# Substitutions in a nanobody designed against Acorus glucan endo-1,3-beta-glucosidase 12

Target, Acorus glucan endo-1,3-beta-glucosidase 12 (possibly a single domain): MEHHGAMVLVMFTLLCISINLNNCYADGQWCISNPNASDDVLQKGIDWACGVGGADCSAIQPNQPCYEPNTVADHASYAFNSYWQKNKKQGATCDFSGAAQQVSNDPSHGDCKFQSDP

Starting nanobody (both chains numbered sequentially): QVQLQESGGGLVQAGGSLRLSCAASGNISSLDVVGWYRQAPGKERELVASILGVNVTGYADSVKGRFTISRDNAKNTVYLQMNSLKPEDTAVYYCAALKLSGIFGIRLGESDFEYWGQGTQVTVSS

Folding the sequences together gives this model.
């Protein structure tokens, strides 16, 4: 007897993560840069978020815990998340003109901690 | 060259609403950030709301949940919808805009805004 229905469901659950309630993680969400976004768009998002957007971006300055890796994408991930966590309860979206995405895996690394406000 | 002109200010009773408009004489879609600042008598000018692109918004804590900024590139206009107005919202409201350089690490403040409107008075009576 073939188990195509059950096997496909289990495989979709493990691969999809989105339909499996155990593997589709909804808690501990972060807002990080989209890998397809250009550095130019990401830098505009950083400049806005860290300035008039009101995020605290001190951690991505030189000699601070989130400076390395020194890439626009990693700095944008920190800035976007700082902005989004601070403002999501007031309706802020994780979008940044398509330059951001929500993820369920904690992007923290080393001494660089990304907040996740419940 | 972009010129900005605010409209929609006026006198309103506390609890009321106003919608401010910021019309641009150039192509506003070429400007990355549009913000609304306000200045009450005897106070420093403060950022009220800003929008990056068409849907990335930020607000001062004092107006969160009451004010909404939006951008309509087809009408070349940015709006500030102000609901549940309070007497402390009384100020001259200025529209400001800038084109981001894309230079890594710049922290935006009031002095970075390149284009400013003339201001529109909002007065909220008790």
């Amino acid at each position: 007897m073939e188990h195509h229905g059950a096997m496909v469901l289990v495989m979709f659950t493990l691969l999809c993560i989105s339909i499996n309630l155990n593997n589709c993680y909804a808690d501990g969400q972060w807002c990080i840069s989209n890998p397809n976004a250009s550095d130019d768009v990401l830098q505009k998002g950083i400049d806005w978020a860290c300035g008039v957007g009101g995020a605290d971006c001190s951690a991505i300055q030189p000699n601070q815990p989130c400076y390395e890796p020194n890439t626009v994408a990693d700095h944008a991930s920190y800035a976007f998340n700082s902005y989004w966590q601070k403002n999501k309860k007031q309706g802020a979206t994780c979008d940044f003109s398509g330059a951001a995405q929500q993820v369920s895996n904690d992007p923290s690394h080393g001494d660089c901690k990304f907040q996740s406000d419940p | 060259q972009v010129q900005l002109q605010e409209s929609g200010g006026g006198l309103v009773q506390a609890g009321g609403s106003l919608r401010l408009s910021c019309a641009a004489s150039g192509n506003i879609s070429s400007l990355d950030v549009v913000g609304w600042y306000r200045q009450a008598p005897g106070k420093e000018r403060e950022l009220v709301a800003s929008i990056l692109g068409v849907n990335v918004t930020g607000y001062a804590d004092s107006v969160k949940g009451r004010f909404t900024i939006s951008r309509d590139n087809a009408k070349n206009t940015v709006y500030l919808q102000m609901n549940s107005l309070k007497p402390e919202d009384t100020a001259v409201y200025y529209c400001a805009a800038l084109k981001l350089s894309g230079i890594f690490g710049i922290r935006l403040g009031e002095s970075d805004f390149e284009y400013w409107g003339q201001g529109t008075q909002v007065t909220v009576s008790s």

All structures and binding effects described here were computed, and none was measured.

## 1. p.Phe104Leu

The predicted affinity class for p.Phe104Leu was essentially unaltered. In CDR3, Phe104 had rested against target Gln43, Val72 and His75, whereas leucine made no lasting contact, suggesting that this packing contributed little. The starting design remained the parent.

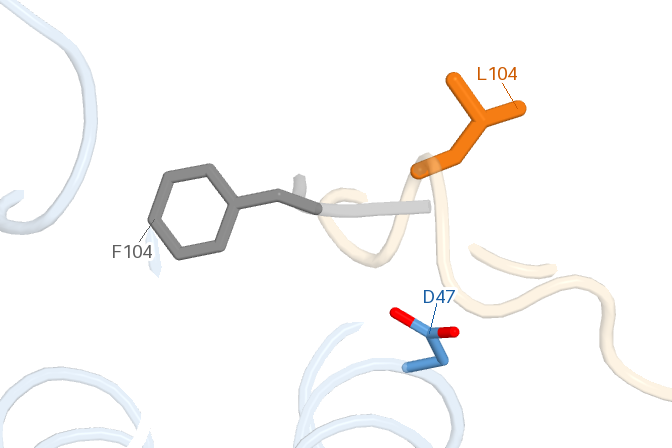
p.Phe104Leu near target Asp47, with the parent overlaid on the new pose (old side chain gray, new orange, target residues blue). Dashes in these pictures mark polar contacts in a single prediction; the text counts only contacts that most of the models share.

## 2. p.Thr57Gln

With p.Thr57Gln, predicted binding suffered. Thr57 in CDR2 had hydrogen-bonded through its backbone to target Tyr83, and the variant could not be placed reliably. Glutamine has the same backbone groups, so the branched threonine may have helped orient them.

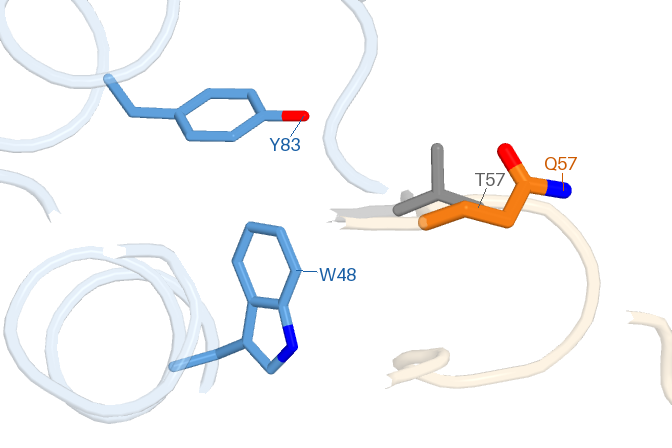
p.Thr57Gln with target Trp48 and Tyr83.

## 3. p.Val56Tyr

Evaluation of p.Val56Tyr predicted a looser binder than the parent. Val56 in CDR2 had packed against target Trp48 and Phe96. No dependable complex emerged with tyrosine, whose broad, rigid ring may have fitted poorly against these aromatics.

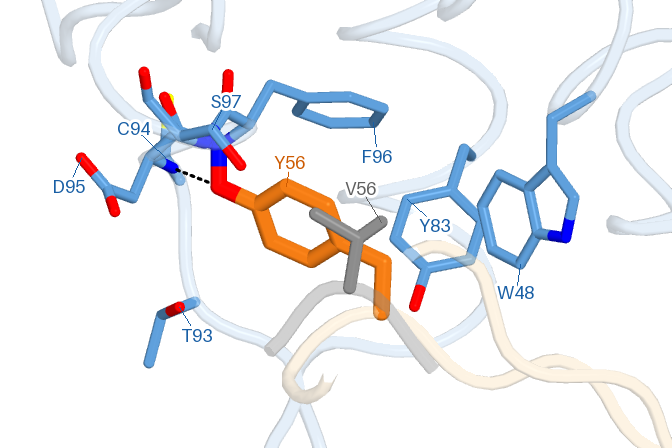
p.Val56Tyr with target Trp48, Tyr83 and Thr93 to Ser97.

## 4. p.Leu108Gly and p.Phe113Tyr

For p.Leu108Gly with p.Phe113Tyr, the computed affinity was compromised. Both CDR3 residues had packed against target Val52, and the variant's position was uncertain. Removing a side chain or adding a hydroxyl could each have disturbed this nonpolar contact.

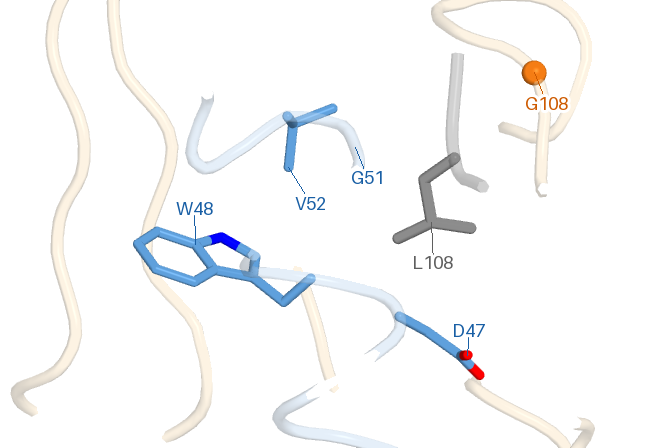
p.Leu108Gly overlaid on the parent's pose, with target Asp47, Trp48, Gly51 and Val52.

## 5. p.Asn55Gly

In the case of p.Asn55Gly, modelled binding weakened. Asn55 in CDR2 had hydrogen-bonded to target Asp95, and the variant lacked a well-defined binding mode. Loss of the amide, or added loop flexibility, was a plausible cause.

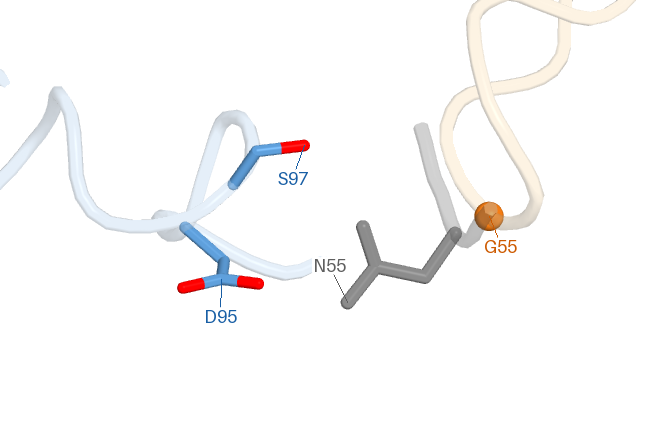
p.Asn55Gly with target Asp95 and Ser97.

## 6. p.Asp32Gly and p.Gly105Asn

Together, p.Asp32Gly and p.Gly105Asn gave a binder predicted to be looser than the parent. Asp32 in CDR1 had formed a salt bridge with target Lys44, while Gly105 in CDR3 had only grazed target Gln43 and Asp47. The variant docked unreliably, possibly for want of the charge pair, although the substitutions were not separated.

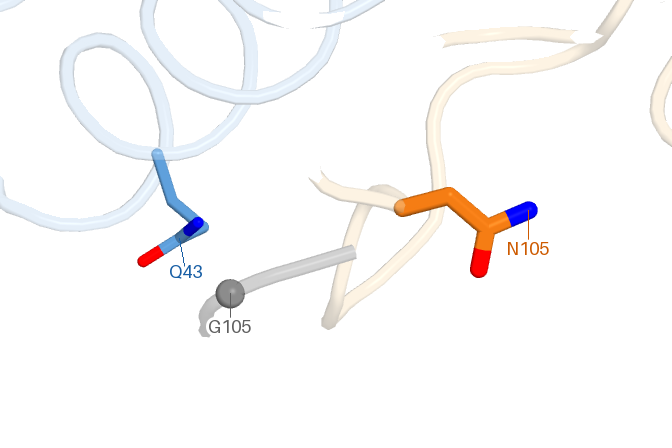
p.Gly105Asn overlaid on the parent's pose, with target Gln43.

## 7. p.Asn55Asp

Predicted affinity for p.Asn55Asp was reduced, and no credible arrangement was found. Aspartate resembles asparagine in shape but would face target Asp95 with a like charge and no side-chain hydrogen-bond donor. Alongside step 5, this suggested that the amide itself mattered.

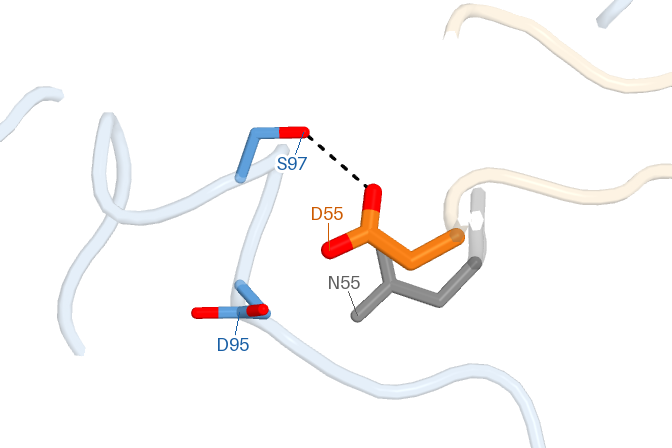
p.Asn55Asp with target Asp95 and Ser97.

## 8. p.Gly58Ser and p.Arg107Gly

With p.Gly58Ser and p.Arg107Gly, predicted binding improved, and this variant became the parent. Gly58 in CDR2 had scarcely reached target Trp48. Serine packed against target Trp48 and Gly53 and hydrogen-bonded to the backbone of target Val52 and Gly53, an exposed loop suited to a small polar partner.

In CDR3, Gly107 gave up the arginine's hydrogen bond to the target Cys50 backbone, while neighboring Leu108 gained a backbone-to-backbone bond with target Asp47. Binder Phe104 moved from target Gln43 and Val72 to Asp47, and binder Lys99 no longer lay near the like-charged target Lys44. Neither substitution could be credited alone.

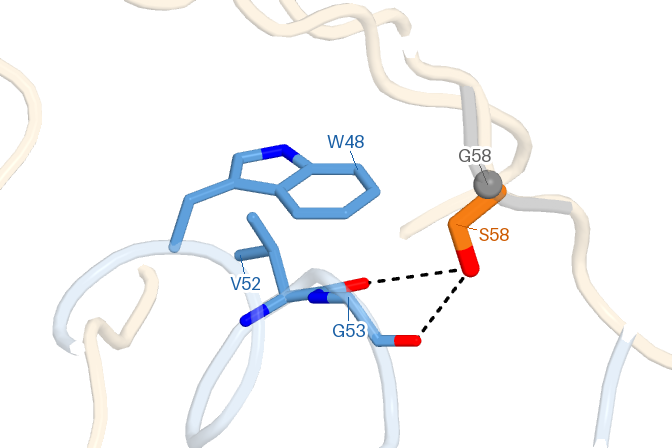
p.Gly58Ser with target Trp48, Val52 and Gly53.

## 9. p.Leu52Asp

The p.Leu52Asp variant was predicted to bind far more loosely than the parent. Leu52 in CDR2 had lain against target Trp48 and Phe96, and the variant found no convincing placement. A carboxylate probably could neither replace that hydrophobic contact nor shed its water cheaply.

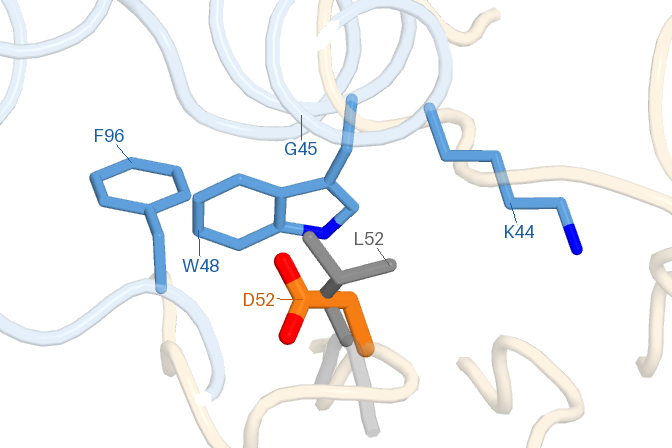
p.Leu52Asp overlaid on the parent's pose, with target Lys44, Gly45, Trp48 and Phe96.

## 10. p.Ser58Ile

The computed affinity class for p.Ser58Ile was compromised. Isoleucine still packed against target Trp48 and Gly53 but lost the hydrogen bonds to the backbone of target Val52 and Gly53. A new bond from the binder Gly102 backbone to target Asp47 apparently did not compensate, pointing to the value of the serine hydroxyl.

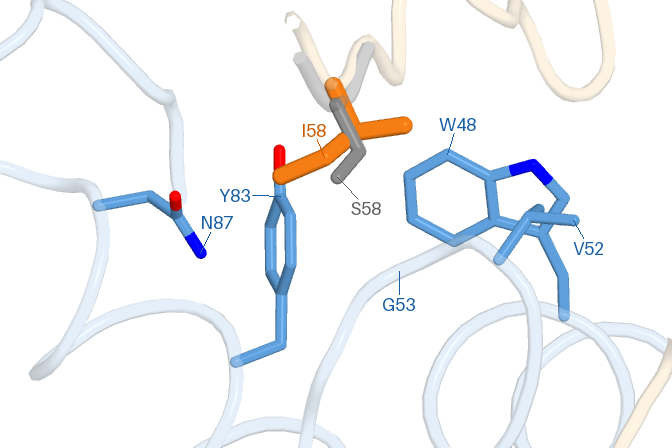
p.Ser58Ile with target Trp48, Val52, Gly53, Tyr83 and Asn87.

## 11. p.Val33Met

With p.Val33Met, modelled binding suffered severely. Val33 in CDR1 had packed against target Trp48, and the variant's pose was unresolved. Methionine is also nonpolar, so its length or lack of branching was the likelier problem.

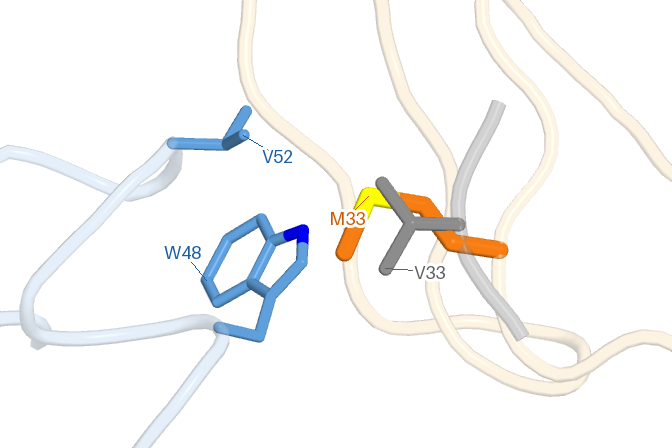
p.Val33Met with target Trp48 and Val52.

## 12. p.Leu52Ala

Evaluation of p.Leu52Ala predicted a much looser binder than the parent, with no trustworthy complex. Alanine added no charge but was probably too short to cover target Trp48 and Phe96. With step 9, this implied a need for nonpolar bulk here.

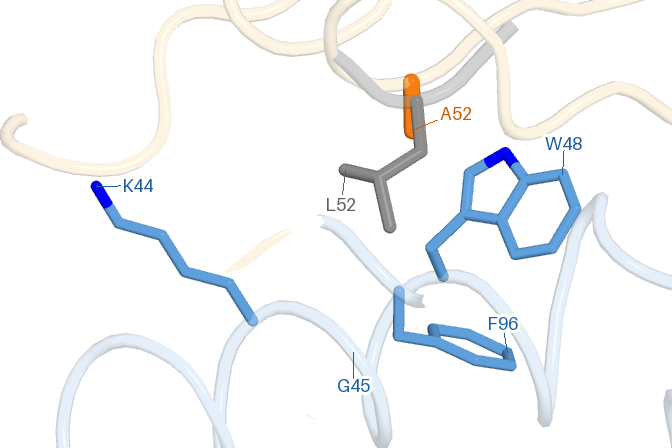
p.Leu52Ala overlaid on the parent's pose, with target Lys44, Gly45, Trp48 and Phe96.

## 13. p.Ser58Lys and p.Leu100Trp

For p.Ser58Lys with p.Leu100Trp, predicted affinity was heavily compromised. Ser58 had bonded to the backbone of target Val52 and Gly53, and Leu100 in CDR3 had packed against target Lys44. The variant could not be positioned with confidence, and either larger side chain might have crowded its site.

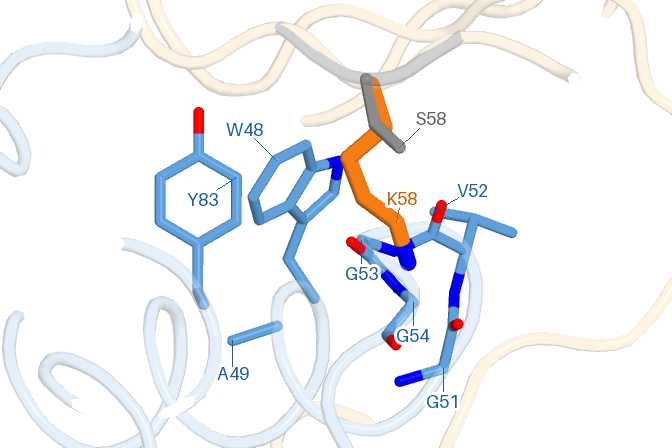
p.Ser58Lys overlaid on the parent's pose, with target Trp48, Ala49, Gly51 to Gly54 and Tyr83.

## 14. p.Gly102Leu and p.Ile103Leu

On introducing p.Gly102Leu and p.Ile103Leu, predicted binding was largely unaffected, and the parent was kept. Both CDR3 positions had only skimmed the target. Leu102 now packed against target Gln43, and the Leu103 backbone bonded to target Asp47, against which binder Leu108 packed in place of Phe104. Contacts along this polar edge seemed interchangeable.

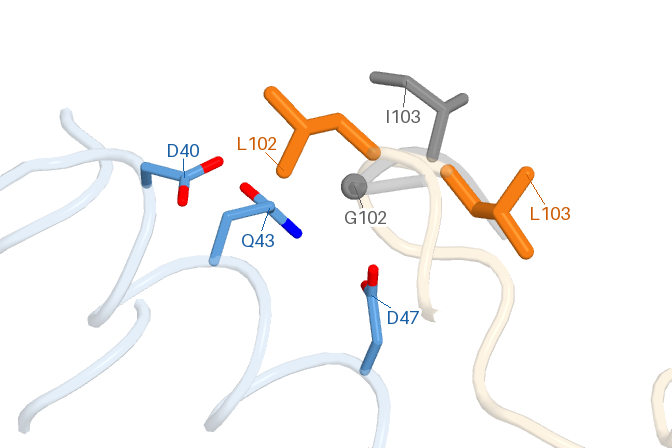
p.Gly102Leu and p.Ile103Leu with target Asp40, Gln43 and Asp47.

## 15. p.Leu108Val

The p.Leu108Val variant was predicted to bind far more tightly than the parent, which it replaced. Valine retained the backbone-to-backbone bonds with target Asp47 and Val52 and the packing on Val52, and added packing on Asp47. That addition hardly explained so large a gain. The shorter, beta-branched side chain may have seated the bonded backbone better.

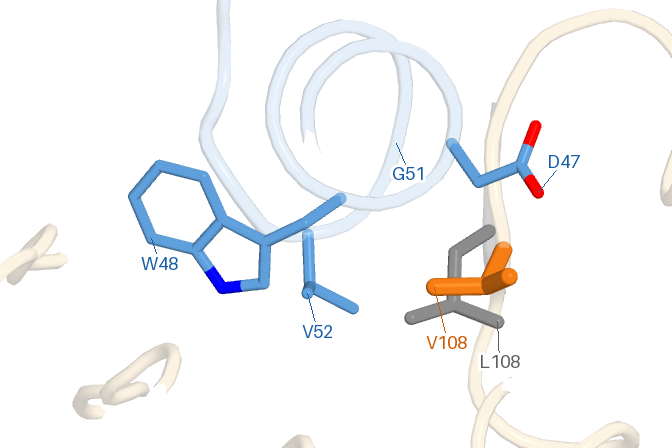
p.Leu108Val with target Asp47, Trp48, Gly51 and Val52.

## 16. p.Asp32Val

Computed affinity for p.Asp32Val fell sharply. Asp32 had packed and formed a salt bridge with target Lys44, whereas valine held no stable contact, and binder Val108 also lost its packing on target Val52. Consistent with step 6, the charge pair appeared to help anchor the nanobody.

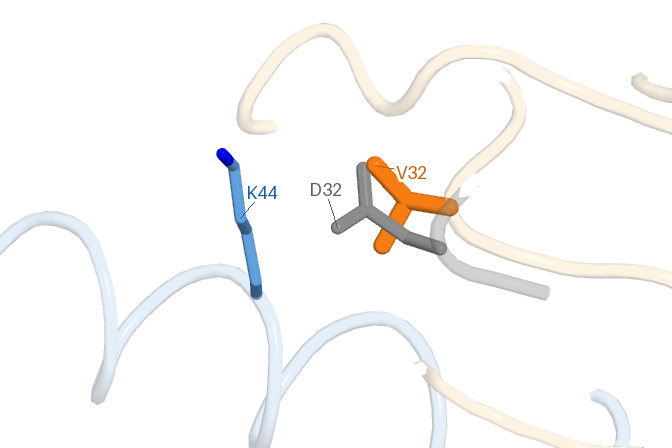
p.Asp32Val with target Lys44.

## 17. p.Val56Pro

With p.Val56Pro, predicted binding improved, and the variant became the parent. Proline packed against target Trp48, Tyr83 and Phe96, as valine had. Adjacent Asn55 gained hydrogen bonds to the backbone of target Phe96 and Ser97, and bonded to Ser97 through its own backbone, although binder Leu52 lost contact with Phe96. The ring may have held CDR2 in a favorable shape.

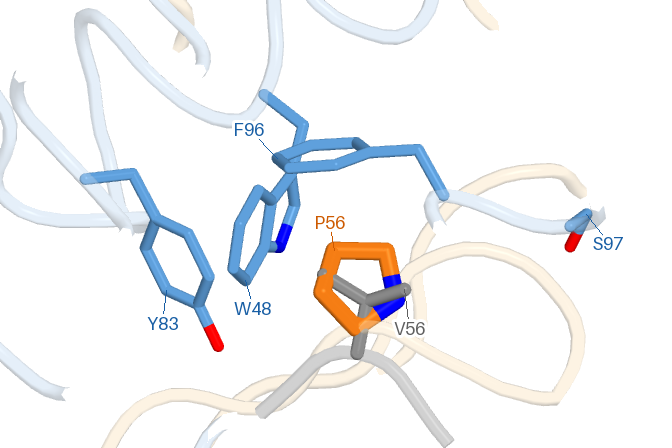
p.Val56Pro with target Trp48, Tyr83, Phe96 and Ser97.

## 18. p.Pro56Met

Evaluation of p.Pro56Met predicted a binder about as tight as the parent, which was retained. Methionine kept proline's aromatic partners and also reached target Asp95. Binder Asn55 lost its bonds to target Phe96 and Ser97, but binder Leu52 regained Phe96, and binder Ser50 and Ser58 gained bonds to the backbone of target Val52 and Gly53, respectively. These changes apparently balanced, so proline's rigidity was not essential.

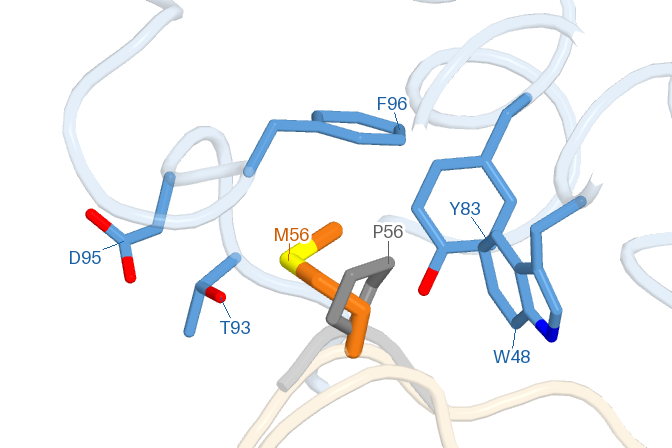
p.Pro56Met with target Trp48, Tyr83, Thr93, Asp95 and Phe96.

## Final design and features favored by the predictions

The best design, from step 17, carried p.Val56Pro, p.Gly58Ser, p.Arg107Gly and p.Leu108Val. It had a confidently modelled interface and was predicted to bind far better than the starting nanobody.

Final sequence: QVQLQESGGGLVQAGGSLRLSCAASGNISSLDVVGWYRQAPGKERELVASILGVNPTSYADSVKGRFTISRDNAKNTVYLQMNSLKPEDTAVYYCAALKLSGIFGIGVGESDFEYWGQGTQVTVSS

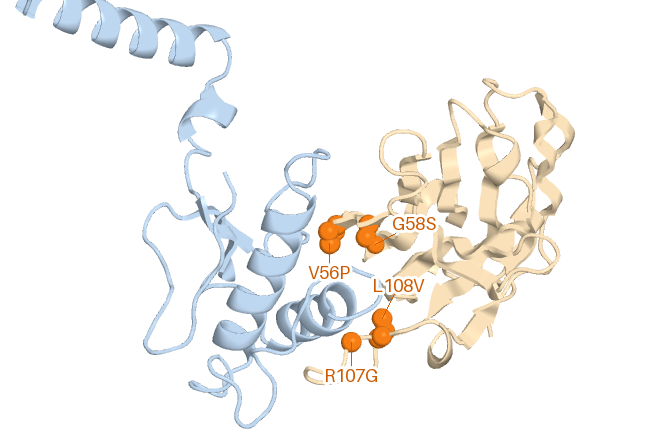
The final complex, with the target pale blue, the binder pale orange and side chains differing from the start as orange spheres.

The predictions favored well-fitted nonpolar side chains around target Trp48, Tyr83 and Phe96: binder Val33, Leu52, and proline or methionine at 56. Target Val52 was covered by binder Leu47, Ser50, Phe113 and Val108, where valine was much preferred to leucine and the backbone bonded to target Asp47 and Val52.

The favored polar partners were binder Asp32 for target Lys44, the Asn55 amide for target Asp95 to Ser97, Thr57 for target Tyr83, and the small Ser58 hydroxyl for the target backbone at Val52. Binder positions 102 to 104 tolerated leucine without benefit. The predictions argued against removing the charge at binder position 32, lengthening 33 or 57, shrinking or charging 52, replacing the amide at 55, placing tyrosine at 56, or exchanging Ser58 for a bulkier residue.